Designing a minibinder against a Varroa serine hydrolase domain-containing protein

Target sequence: MSGQKLRILALHGYQQDAASFRSKCGAFRQKTKSLADYVIIDAPLIIDGDSKKRGWLYENVEASASDSPEDPTGLQSSLDAIGDAVVKEGPFDGIFAFSQGASLACLLLHFLEKPHPTYKLNPRVNFRFIVCVCGVEPRSHQVATPIEIPSLHLIGKTDQVISPERARAFSRLFKNPEIFEYDGGHHVPASGETGNIIRKFLTNFLTAK

Starting binder, 78 residues: MSRAERAARAKKRVKRIVLRYFNAIWDPSSTNEERQRIKEETIRQLEEVVRSGDLSPRMARWTRKMTQHVKENPVWIN

All structures and binding effects here are computed estimates that only experiments could confirm.

1. There is reason to expect that K15R, F22Y and K65R together make binding much weaker. In the starting binder, K15 and F22 on helix 1 rest against target V61 and S140, while K65 on helix 3 lies against target P72 and forms a salt bridge with E70. The substitutions are conservative, but the variant has no reliable pose to explain the loss.

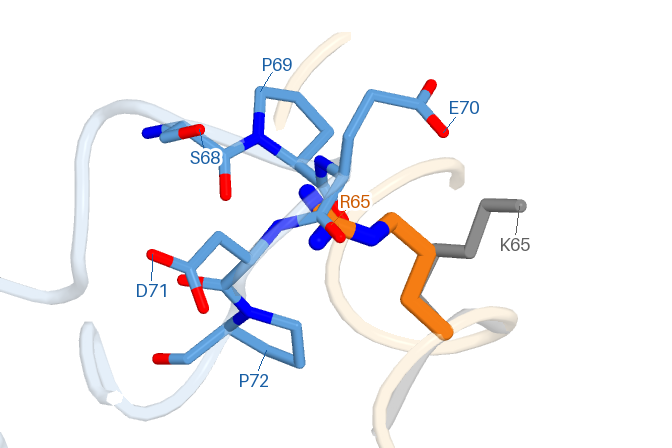
K65R near target P69, E70 and P72, overlaid on the earlier pose, with the old side chain gray, the new one orange and target residues blue. In every panel, a dashed line is a polar contact in that particular model; the text follows the consensus of the predictions, so the two can differ.

2. Modeling suggests that R61K with N73L greatly loosens binding relative to the current lead, still the starting binder. Binder R61 only grazes target P69, and loop residue N73 grazes S140 and Q142. Leucine gives up an amide suited to that polar patch, though without a dependable pose this is conjecture.

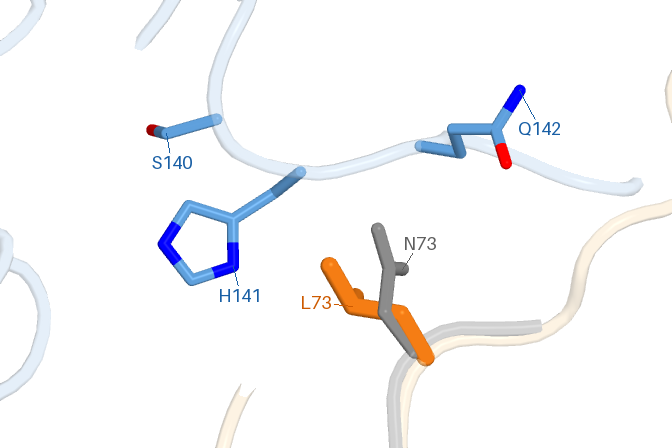
N73L near target S140, H141 and Q142, overlaid on the earlier pose.

3. Against the current lead, P28L, R58Q and V75P give far weaker predicted binding. Binder R58 leans on target P69, while P28 and V75 just brush R166 and Q142. Removing one loop proline and adding another could reshape the backbone, but the placement is too uncertain to tell.

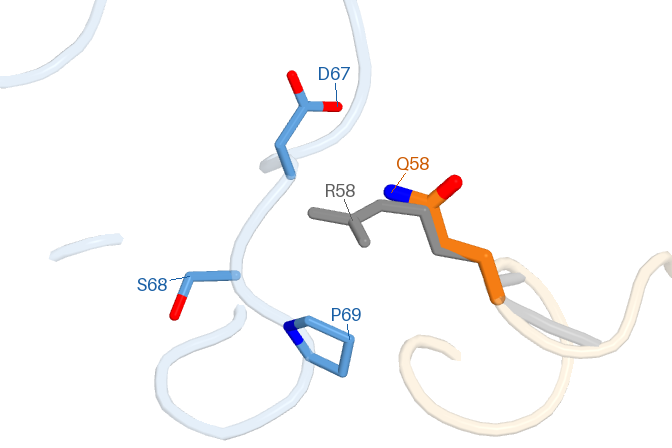
R58Q near target D67, S68 and P69, overlaid on the earlier pose.

4. The L19A, F22Y and I25L variant is predicted to be a far better binder and becomes the current lead. On helix 1, A19 now grazes target V61, while Y22 and L25 keep their predecessors' partners, S140 and Q142. The gains lie elsewhere: binder R35 hydrogen-bonds to target Q142, N73 to the S140 backbone, and E72 meets H116. Perhaps the reshaped helix lets the whole binder settle better, though no single change can take the credit.

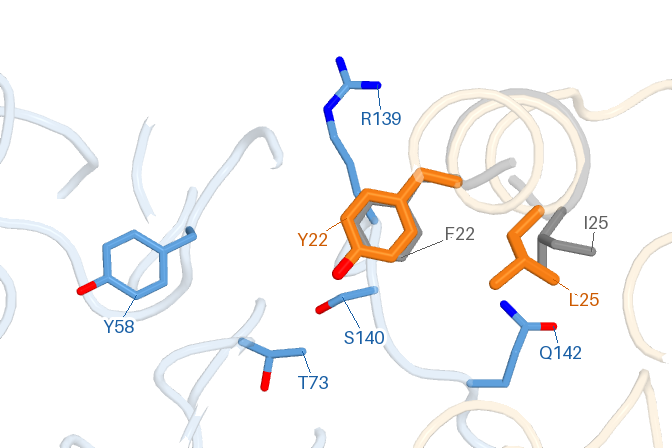
F22Y and I25L near target R139, S140 and Q142.

5. The M66V, E72D and I77V variant shows sharply reduced binding in the prediction. In the current lead, M66 contacts target P72, E72 lies against H116 and hydrogen-bonds to T118, and I77 skims A144. Each replacement is shorter and may fall short of its partner, but no trustworthy pose emerges.

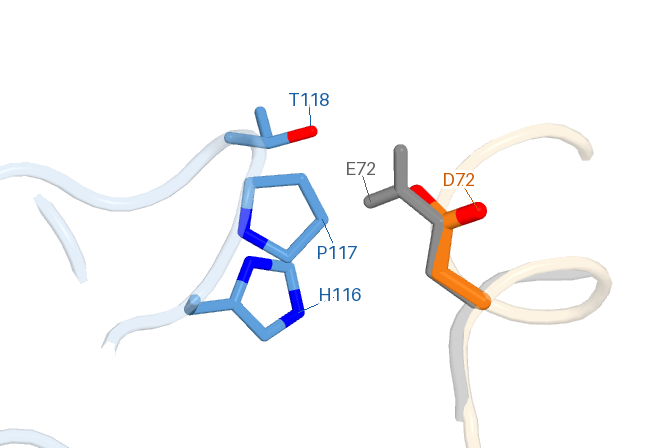
E72D near target H116, P117 and T118, overlaid on the earlier pose.

6. Y22M with K65L is expected to make binding neither stronger nor weaker, so the current lead stays. M22 still covers target S140. L65 retains contact with target E70 and P72 but loses the salt bridge, and binder K15 slips off E62. Nonpolar contact apparently suffices at these two positions, at least in combination.

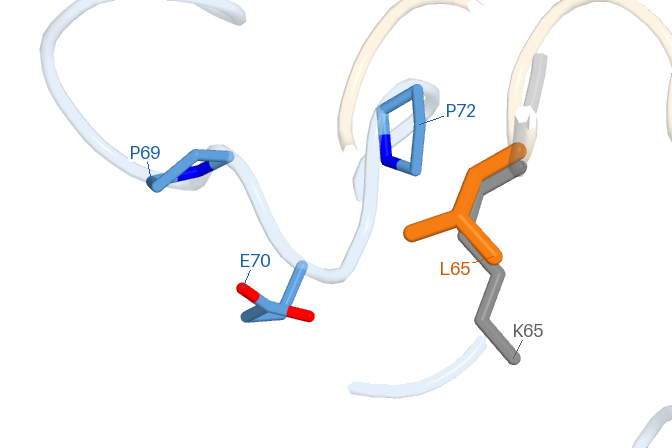
K65L near target P69, E70 and P72.

7. The modeled complex suggests that L25R with K65E loosens binding greatly. The binder adopts a different pose, with R25 leaving target Q142 for a salt bridge with D84. E65 loses target P72 and sits against E70, acid beside acid. Since leucine was tolerated there, repulsion is a plausible contributor, although R25 could equally drive the move.

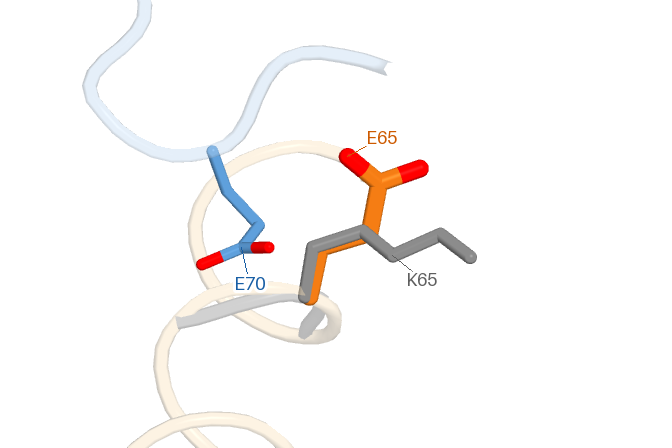
K65E near target E70, with the old binder overlaid on the new pose.

8. Compared with the current lead, L25I, S56E and W76V come out far weaker in the calculation. L25I restores the original isoleucine beside target Q142. In the binder's loops, S56 has no stable partner and W76 only brushes Q142. The variant cannot be placed reliably, and those contacts do not explain the drop.

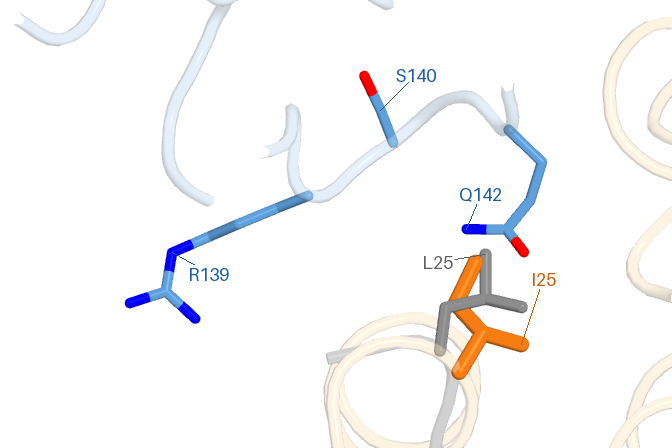
L25I near target R139, S140 and Q142, overlaid on the earlier pose.

9. With K15I, R58M and P74K, the design is predicted to be a much worse binder. In the current lead, K15 lies along target V61 and E62, R58 hydrogen-bonds to the S66 backbone, and P74 rests on Q142 and A144. The changes remove a charge near an acid, a hydrogen-bond donor and a loop restraint. Any could matter, and no convincing pose remains to separate them.

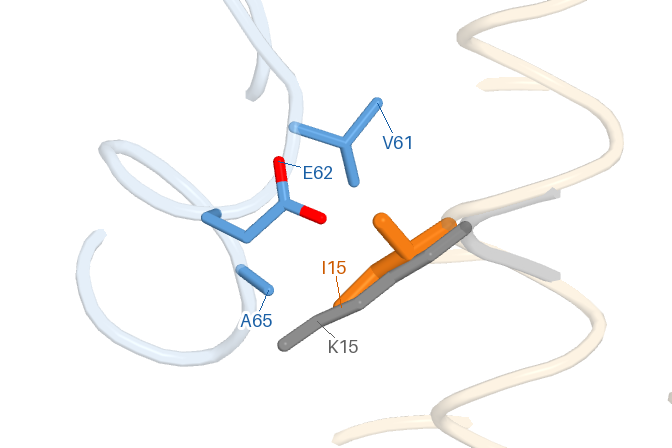
K15I near target V61, E62 and A65, overlaid on the earlier pose.

10. The K11F, E72Q and W76Y variant shows greatly reduced computed binding, without a settled pose. Binder K11 previously skimmed target A65 and S66, and W76 skimmed Q142. Glutamine preserves the reach of E72 toward target H116 and T118 but drops its charge, which may matter, as may the new ring at position 11.

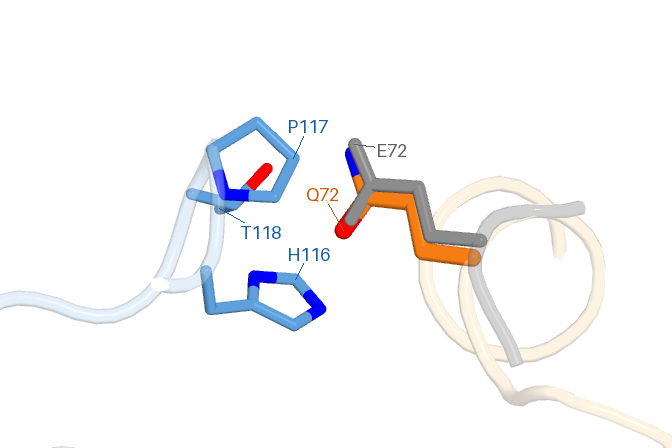
E72Q near target H116, P117 and T118, overlaid on the earlier pose.

11. W26A, W62I and H69Q are expected to leave binding about the same, and the current lead stays. The pose shifts, however. A26 gives up the tryptophan's hold on target V136, R139 and R166, only grazing R139 and S140. I62 trades V61, A65, P69 and P72 for E70, and Q69 moves from T73, S140 and H141 to T118 and Y119. Binder K15 and V18 leave target V61 for A63/P69 and P72, respectively, so new contacts may offset the missing rings.

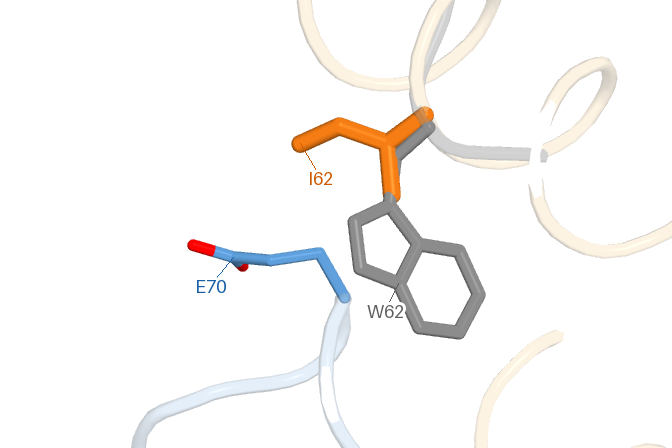
W62I near target E70, with the old binder overlaid on the new pose.

12. The model suggests that Y22F, W62Y and M66F loosen binding. F22 adds target E59, N60 and R139 to its S140 contact, while Y62 and F66 keep their predecessors' partners. Yet binder L25, M59 and E72 lose target Q142, A65 and H116, respectively. The altered rings may fit locally at the expense of the surrounding interface.

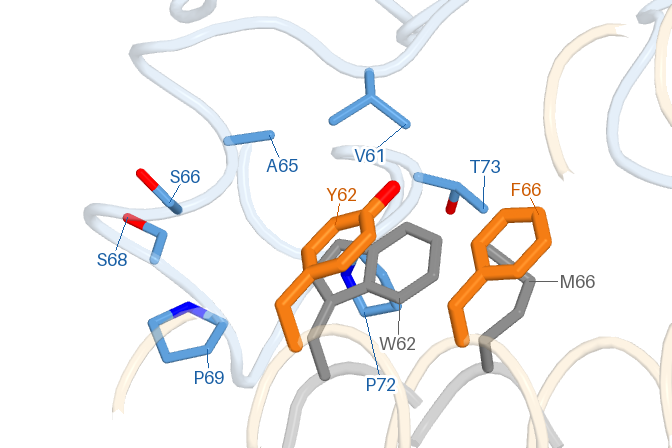
W62Y and M66F near target V61, A65, P69 and P72.

13. For L25G with E72N, predicted binding is weaker than the current lead's. G25 scarcely reaches target E137 and Q142, while N72 loses the T118 hydrogen bond and only grazes H116. Binder N73 and P74 also lose their packing around target Q142 and A144, although W76 gains A144. Lost side-chain reach, and glycine's poor support for a helix, are plausible causes.

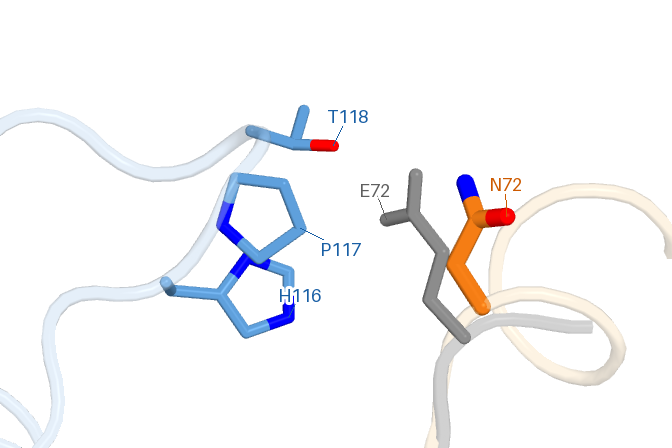
E72N near target H116, P117 and T118.

14. The M66F and N78S variant is predicted to be a far worse binder. F66 still meets target P72, position 78 has no lasting contact either way, and binder N73 loses its packing against Q142. That modest difference hardly explains the drop. M66F also featured in trial 12, making it suspect, though it is never tested alone.

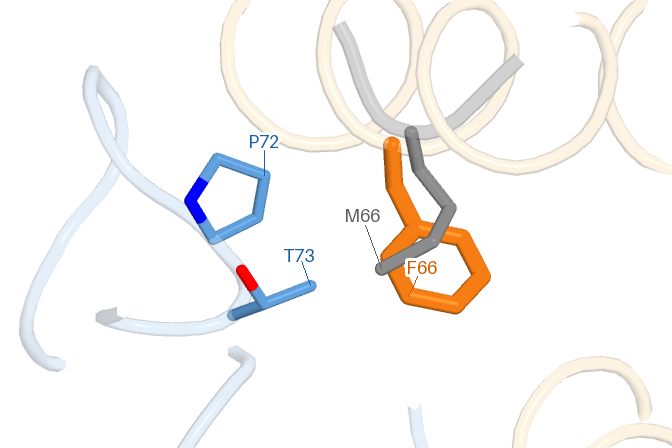
M66F near target P72 and T73.

15. The N23D and W76V variant shows improved predicted binding and becomes the current lead. On helix 1, N23 had no stable partner, whereas D23 forms a salt bridge with target R139. V76 grazes target A144 instead of Q142. The new charge pair is the likelier explanation, although the changes are not separated. W76V also appeared in trial 8, so it is evidently tolerable in some contexts.

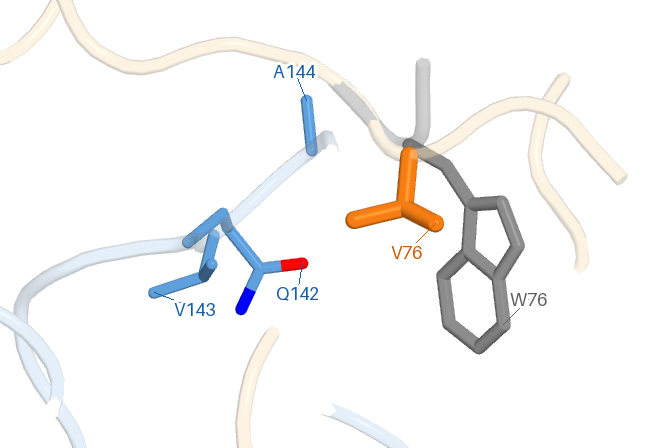
W76V near target Q142, V143 and A144.

The best design carries L19A, F22Y, N23D, I25L and W76V. It is predicted to bind far better than the start, with a confidently modeled interface.

Final sequence: MSRAERAARAKKRVKRIVARYYDALWDPSSTNEERQRIKEETIRQLEEVVRSGDLSPRMARWTRKMTQHVKENPVVIN

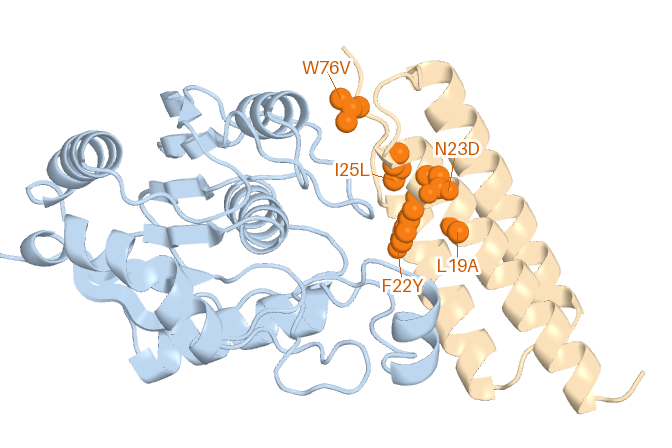
The final complex, with the target pale blue, the binder pale orange and side chains that differ from the start as orange spheres.

The predictions favor a binder that covers two neighboring target patches. On the stretch from V61 to T73, they favor nonpolar contact from binder V18, M59, W62, M66 and the stem of K65, bordered by basic residues: K15 for target E62, R58 for the S66 backbone and R61 for E70. Around the target's V136–A144 loop, they favor Y22 or methionine against S140, L25 against Q142, W26 against V136, R139 and R166, and an acid at 23 facing R139. Binder R35, H69 and N73 supply hydrogen bonds, P74 adds packing, and E72 reaches out to target H116 and T118.

The predictions disfavor variants that shorten or neutralize E72, replace M66 with valine or phenylalanine, put glycine or arginine at 25, or bring an acid at 65 against target E70. Binder W26, W62 and H69 appear replaceable together, though with a shifted pose and no gain. Because every trial combines changes, each single-position preference remains an inference.